# A minibinder against a reverse transcriptase-like protein

The target, a reverse transcriptase-like protein from the Terrabacteria group: MPDCLVFYVDAALDRYGRAGCGLAVFFQGRPLYTESFGFAHEGGSAQLEAHICAAALELAASRWPLYRVVVRTDCAPVVRSREPSSDSFRAAIDEVRARIRRGQRVVRYISRKANPAHDLAREGLKMFLRQGMEAAA

The starting 63-residue minibinder: MKKLSKLLALIIMSILKSSGDGPENVSITENPDGTITVTFSKEKISKEERKEALKFIKEQLKE

Predicted complex (target, then binder):
Amino acid sequence: MPDCLVFYVDAALDRYGRAGCGLAVFFQGRPLYTESFGFAHEGGSAQLEAHICAAALELAASRWPLYRVVVRTDCAPVVRSREPSSDSFRAAIDEVRARIRRGQRVVRYISRKANPAHDLAREGLKMFLRQGMEAAA
Amino acid sequence: MKKLSKLLALIIMSILKSSGDGPENVSITENPDGTITVTFSKEKISKEERKEALKFIKEQLKE
């Protein structure tokens, strides 16, 4: 049904241990809420995307408890939840699984090009990089 | 101390909850300009340190 909230999430990482996070929440095709920020990150990208998905599910349960919710990610390993490549990724997937409620709050795939959170994640990384440069000056 | 983004606080909480034997450490540092830097590292933390971090994040989420 088109009457659910859609939480688009994404991460942008560079090779120097910096990351950006993006969230865009839509209802019936209209944006209700967006967020963009950065932080330092020494983990793998799939692990981070799993934690973002888990956090989005928790935010949805807290802020919009009466809505059906789909969290959409372009990170296929998070959606497939096959054989996690590491204990830390498995633990992150477990946090996602603990928050999924069939028929109410789920995680689904979206291609990168169709993910409106992609630009938000890049903007979060840019803001974090800018803050780091200003602090160093 | 400045308030963390609610989504960022929930990401931190997810990491801390997932890390029973899990190794991710989360450093929260106040910068000279008053902003907060959050660092996720692979360095393991003790159960006591993890408990203290969870307490801090829960306080941030209460507003």

The binder's first helix lies across target strand residues Phe37 and Phe39 and the target helix bearing His51, Ala55 and Leu59. Its second strand pairs with the target backbone at Ala40 and Glu42. Every structure and binding outcome here is computed, not measured.

Each mutant carries replacements in the binder and is compared with the parent, the best design up to that point.

## 1. p.Phe40Arg

Binder Phe40, on the second strand, rests against target Phe39 and His41 and makes backbone hydrogen bonds to Ala40 and Glu42. For binding to the target, the replacement is predicted to be detrimental. Arginine keeps only the Glu42 bond, suggesting that the ring helps seat the strand.

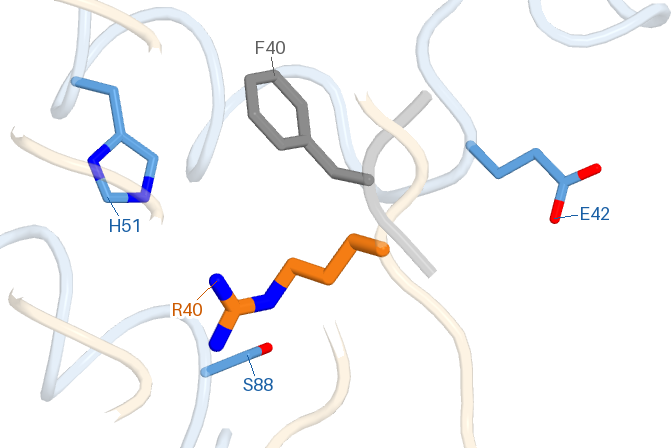
p.Phe40Arg near target Glu42, His51 and Ser88, with the old binder laid onto the new pose (old side chain gray, new orange, target residues blue). Here and below, any dashes link polar atoms that lie close in one sampled model; only those that persist from model to model count as bonds in the text.

## 2. p.Thr37Glu

Binder Thr37, on the same strand, touches target Phe128. The computed outcome for engagement of the target is essentially no change. Glutamate finds no stable partner, so the Phe128 contact seems dispensable. The parent stays.

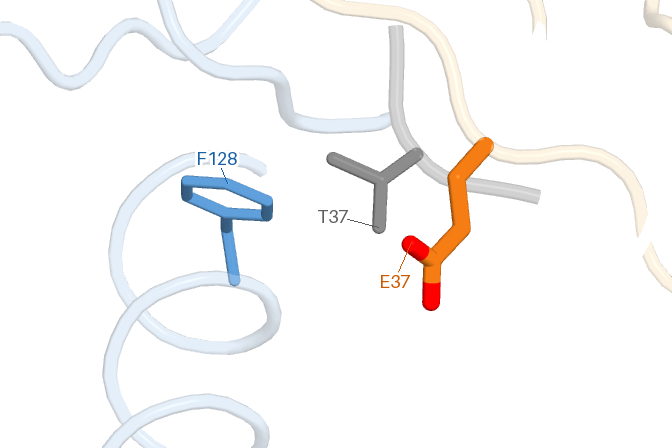
p.Thr37Glu with target Phe128.

## 3. p.Leu8Tyr

Leu8, in the binder's first helix, sits against target Phe37 and Phe39. The mutant probably binds about equally, by prediction, and is not kept. Tyrosine reaches the same rings, while binder Ser5 loses its packing against Phe37. Apparently either bulky side chain can cover this aromatic surface.

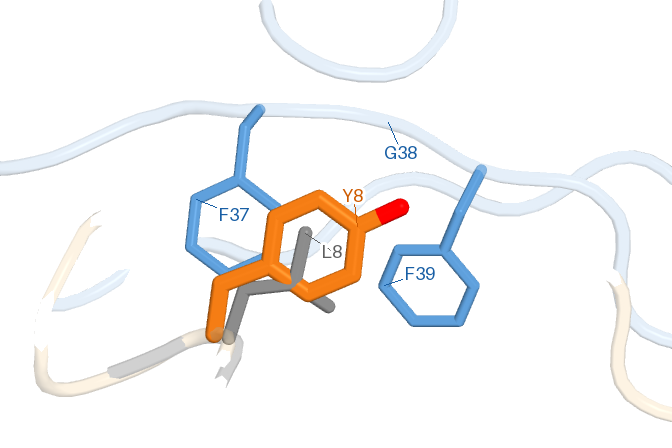
p.Leu8Tyr with target Phe37, Gly38 and Phe39.

## 4. p.Lys17Arg

Binder Lys17 ends the first helix, close to the like charge of target Arg99. For predicted binding, the replacement is neutral. Arginine gains a salt bridge to target Glu58 but remains near Arg99, where repulsion may limit any benefit. Lysine stays.

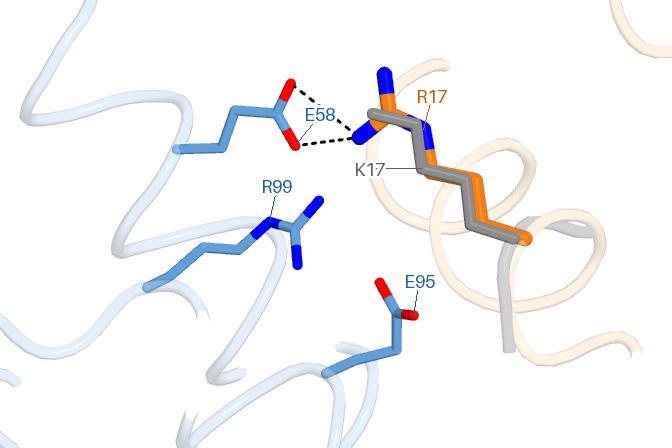
p.Lys17Arg with target Glu58, Glu95 and Arg99.

## 5. p.Lys17Pro

The same binder lysine beside target Arg99 now becomes proline. The modelled outcome is a large loss, and the binder can no longer be placed reliably. Proline removes the charge, but it also lacks an amide hydrogen and probably distorts the end of the helix.

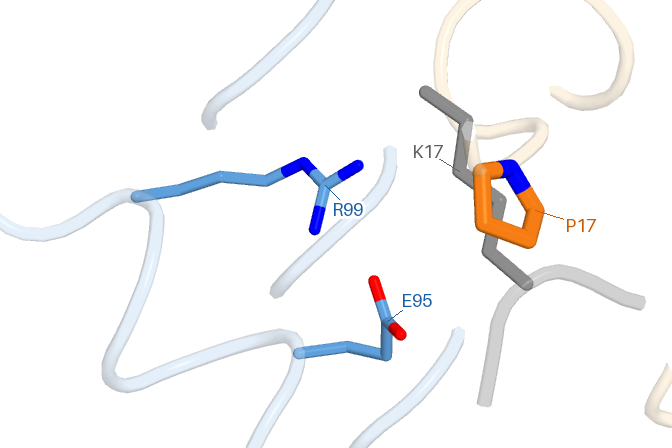
p.Lys17Pro with target Glu95 and Arg99.

## 6. p.Ser14His

Binder Ser14, in the first helix, nestles against target His51 and hydrogen-bonds to it. The mutant is predicted to bind worse. The histidine leaves His51 for target Ala54, Ala55 and Arg99 and bonds to Glu58. Despite new hydrogen bonds elsewhere, binder Ile11 loses target Ala55 and binder Phe40 loses its backbone bond to Glu42. The ring may be too bulky here.

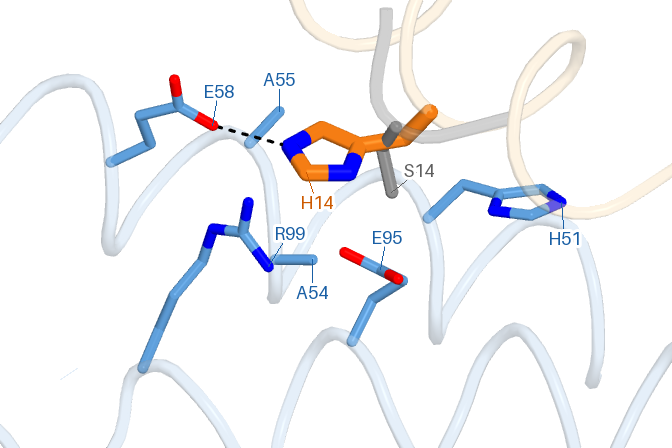
p.Ser14His with target His51, Ala54, Ala55, Glu58 and Arg99.

## 7. p.Ser5Gly

Binder Ser5, just before the first helix, hydrogen-bonds to target Glu35 and touches Phe37. For modelled binding, the replacement is detrimental. Glycine only grazes Glu35 and offers nothing to Phe37, and its flexibility may loosen the start of the helix.

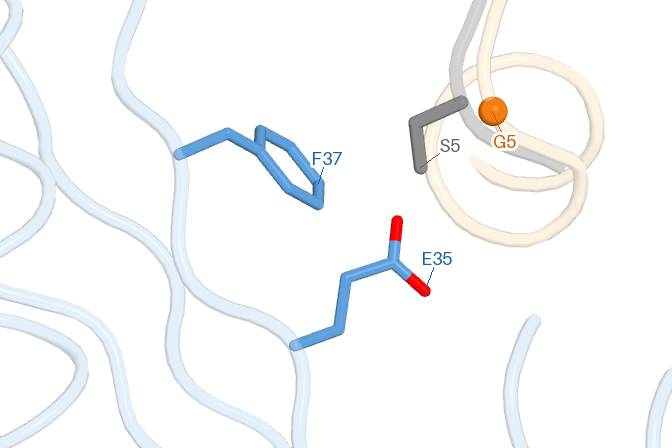
p.Ser5Gly with target Glu35 and Phe37.

## 8. p.Thr39His

Thr39, on the binder's second strand, touches target Ala40. The predicted outcome is an improvement, and this mutant becomes the parent. Histidine keeps Ala40 while also packing against target Glu42 and hydrogen-bonding to it. A longer hydrogen-bond donor plausibly suits this acidic neighbour.

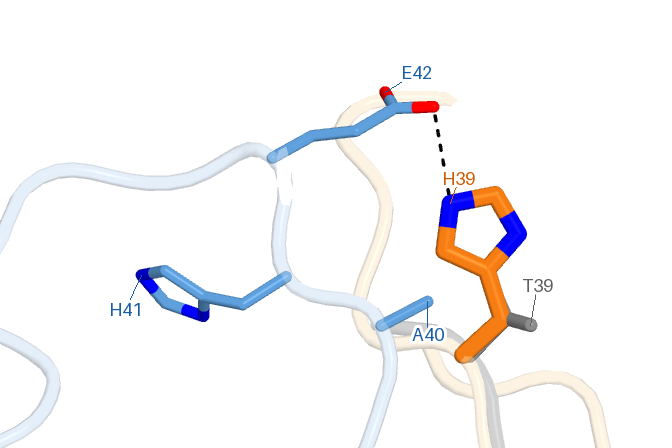
p.Thr39His with target Ala40, His41 and Glu42.

## 9. p.Ser5Pro

In the current parent, binder Ser5 simply rests on target Phe37. The mutant probably binds better, by prediction, and is carried forward. Proline keeps that contact, the backbones of binder Lys6 and Leu7 now hydrogen-bond to target Glu35, and Leu7 reaches Ala56. Unlike glycine, proline may fix the start of the helix so that its free amides face the carboxylate.

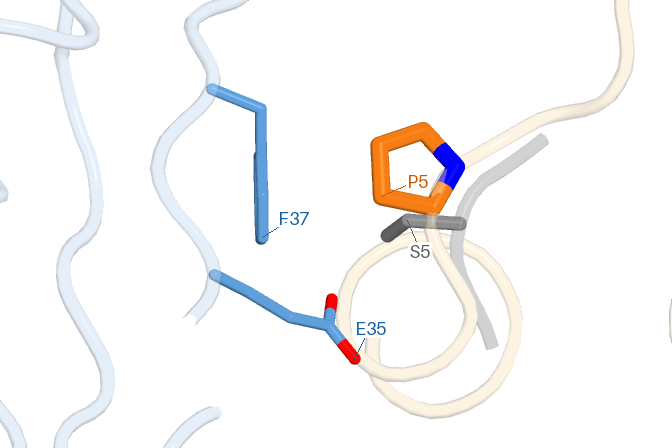
p.Ser5Pro with target Glu35 and Phe37.

## 10. p.Leu10Tyr + p.Ile15Phe + p.Ile36Leu

In the binder's first helix, Leu10 lies on target Ala55, Glu58 and Leu59, and Ile15 on His51. Binder Ile36, on the second strand, only brushes target Gln131. For predicted binding, the combination is beneficial, and it becomes the parent.

Tyr10 keeps the leucine's partners and adds a hydrogen bond to target Ser62. Phe15 covers target Gln47 as well as His51, while Leu36 makes no lasting contact. The rings plausibly extend the buried surface, but no single replacement can be credited.

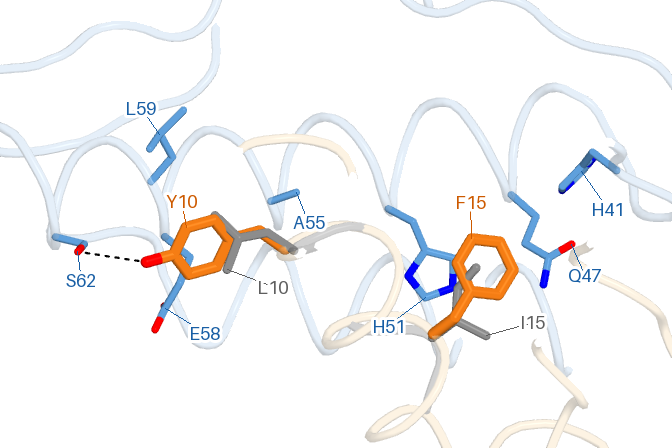
p.Leu10Tyr and p.Ile15Phe with target Gln47, His51, Ala55, Glu58, Leu59 and Ser62.

## 11. p.Lys6Gln + p.Phe15Leu + p.Val38Thr

Binder Lys6 and Val38 use their backbones to bond to target Glu35 and Ala40 respectively, and binder Phe15 covers Gln47 and His51. The computed outcome is a large loss.

The backbone bonds survive and Gln6 gains target Leu59, but Leu15 scarcely reaches His51 and binder Leu8 loses target Phe39. The missing ring is a reasonable suspect, though the replacements cannot be separated.

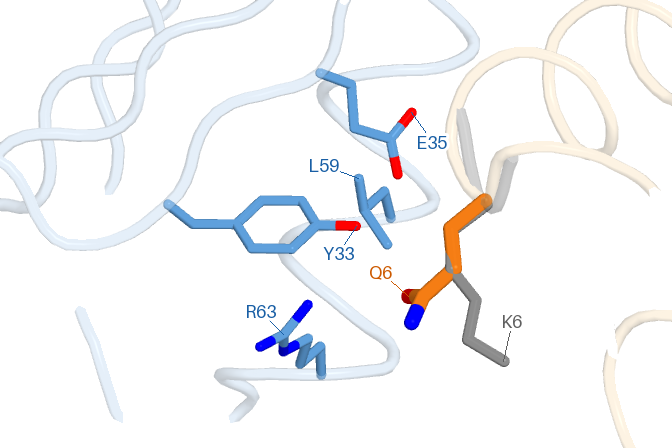
p.Lys6Gln with target Tyr33, Glu35, Leu59 and Arg63.

## 12. p.His39Lys

Binder His39 touches target Ala40 and Glu42 and hydrogen-bonds to the latter. The mutant is expected to bind about equally, so histidine stays. Lysine keeps the packing and forms a salt bridge with Glu42, apparently an even trade.

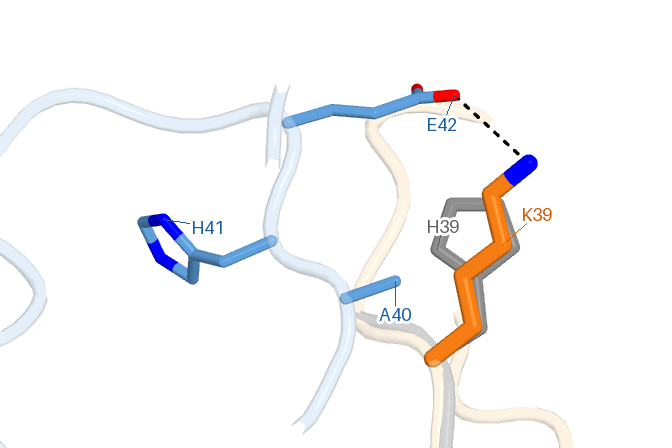
p.His39Lys with target Ala40, His41 and Glu42.

## 13. p.Leu7Asn

Binder Leu7, early in the first helix, sits among target Leu23, Phe37, Ala55, Ala56 and Leu59, its backbone bonded to Glu35. For predicted binding, the replacement is strongly detrimental, and no credible docking emerges. Burying a polar amide in this hydrophobic pocket would likely cost hydration without supplying partners in return.

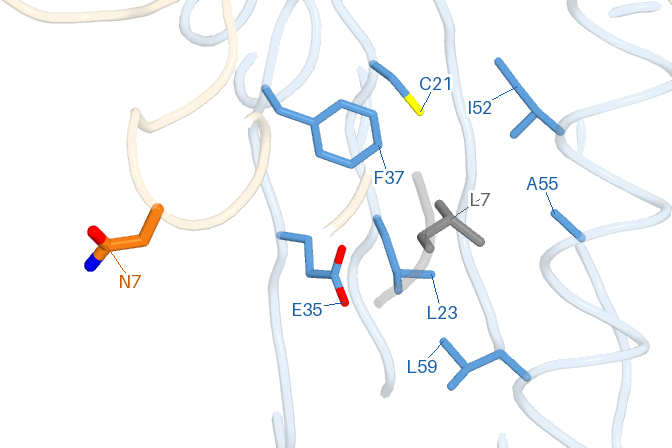
p.Leu7Asn laid onto the parent's pose, with target Leu23, Glu35, Phe37, Ala55 and Leu59.

## 14. p.Ser14Leu

Binder Ser14, still hydrogen-bonded to target His51, now becomes leucine. The modelled outcome is a large loss. Leucine meets target Ala54 and Ala55 instead, and the binder shifts, losing its contacts with target Gln47 and the backbone bond from binder Lys42 to target Glu42. A bulky side chain that cannot bond to His51 seems to push the helix out of place.

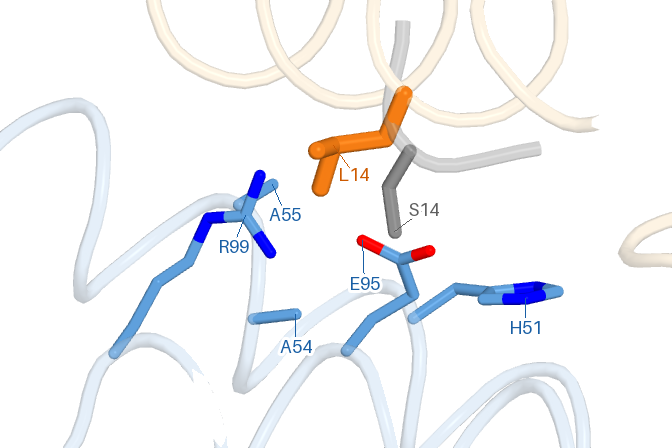
p.Ser14Leu with target His51, Ala54 and Ala55.

## 15. p.Ser14Asn

Asparagine now replaces the binder serine that bonds to target His51. The mutant probably binds worse, by prediction. Its amide bonds to target Arg99 instead, and binder Phe15 loses target Gln47. Polarity alone seems insufficient, since this larger side chain also abandons His51.

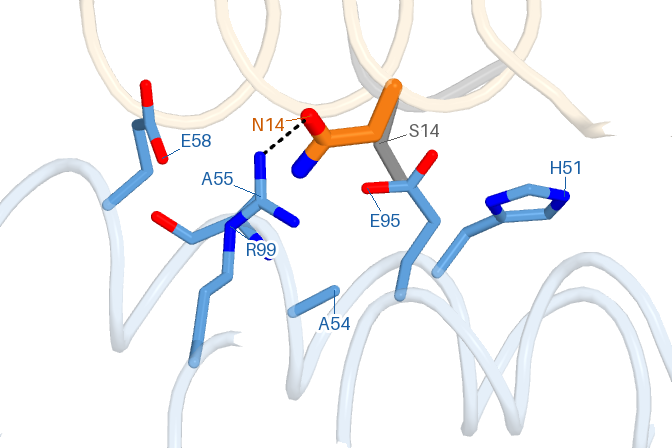
p.Ser14Asn with target His51, Glu58 and Arg99.

## 16. p.Phe15Ala

Binder Phe15 spreads over target Gln47 and His51. For computed binding, the replacement is detrimental. Alanine still touches His51 but not Gln47, and binder His39 no longer packs against target Glu42. This single change supports a role for bulk at position 15.

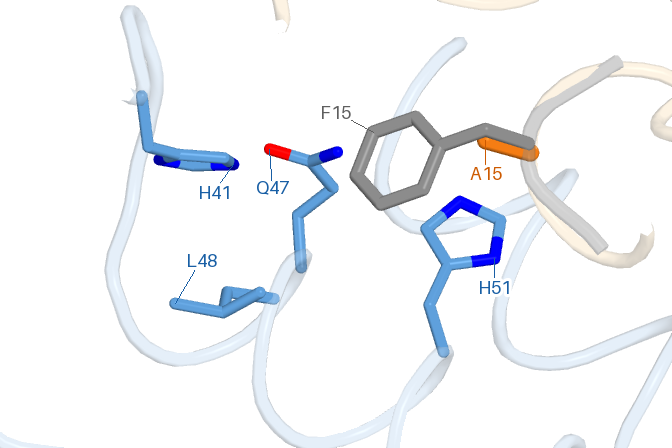
p.Phe15Ala with target His41, Gln47, Leu48 and His51.

## 17. p.His39Arg

Binder His39, lying against target Ala40 and bonded to Glu42, now becomes arginine. The predicted outcome is no real change, and the parent stays. Arginine keeps Ala40 and forms a salt bridge with Glu42. As with lysine, reaching the carboxylate seems to matter more than the kind of bond.

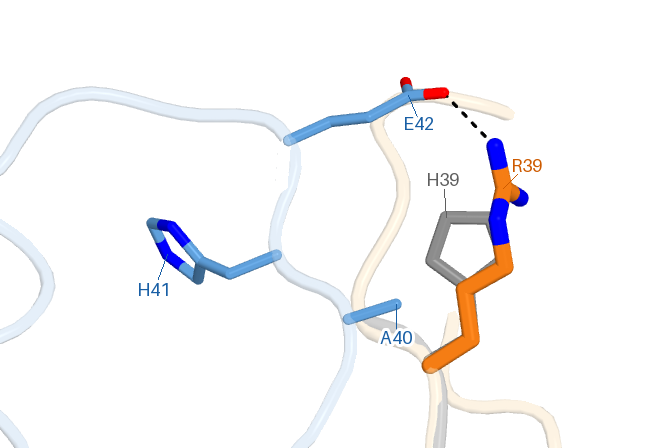
p.His39Arg with target Ala40, His41 and Glu42.

## 18. p.Ser14Thr

Threonine adds a methyl group to binder Ser14, the partner of target His51. The mutant is predicted to bind about equally and is not kept. It preserves the His51 hydrogen bond and touches target Ala54 and Ala55, suggesting that a compact hydroxyl side chain is what fits.

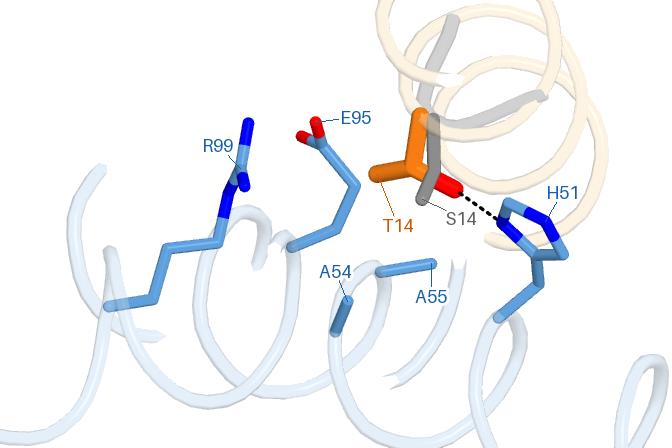
p.Ser14Thr with target His51, Ala54 and Ala55.

## The final design

The overall best is mutant 10, carrying p.Ser5Pro + p.Leu10Tyr + p.Ile15Phe + p.Ile36Leu + p.Thr39His. It is predicted to bind far better than the starting design, with a confidently modelled interface.

Its sequence: MKKLPKLLAYIIMSFLKSSGDGPENVSITENPDGTLTVHFSKEKISKEERKEALKFIKEQLKE

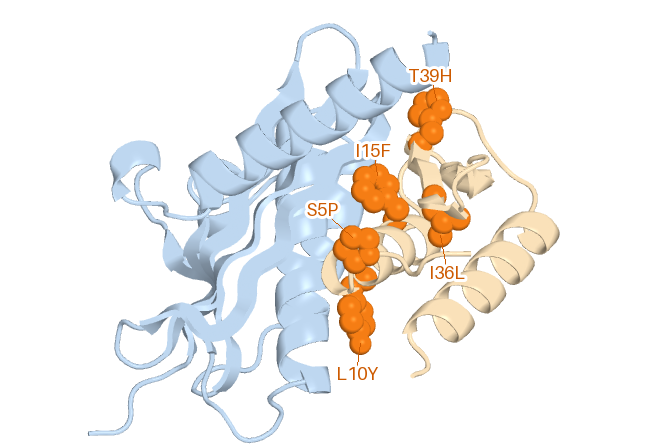
The final complex, with the target pale blue, the binder pale orange and side chains that differ from the start as orange spheres.

## What this target wants from a binder

The predictions favor a hydrophobic helix face, with binder Leu7 in the pocket around target Leu23, Phe37 and Ala55, Ile11 alongside it, and leucine or tyrosine at position 8. Proline at 5 is favored, probably because it presents the helix backbone to target Glu35. Binder position 14 needs serine or threonine to bond to target His51. Tyr10 and Phe15 belong to the best combination, with separate support only for bulk at 15.

On the binder's pairing strand, the predictions favor keeping Phe40 and placing histidine, lysine or arginine at 39 to reach target Glu42. Position 37 tolerates glutamate.

They argue against glycine at binder position 5, asparagine at 7, side chains larger than threonine at 14, alanine at 15, proline at 17 and arginine at 40.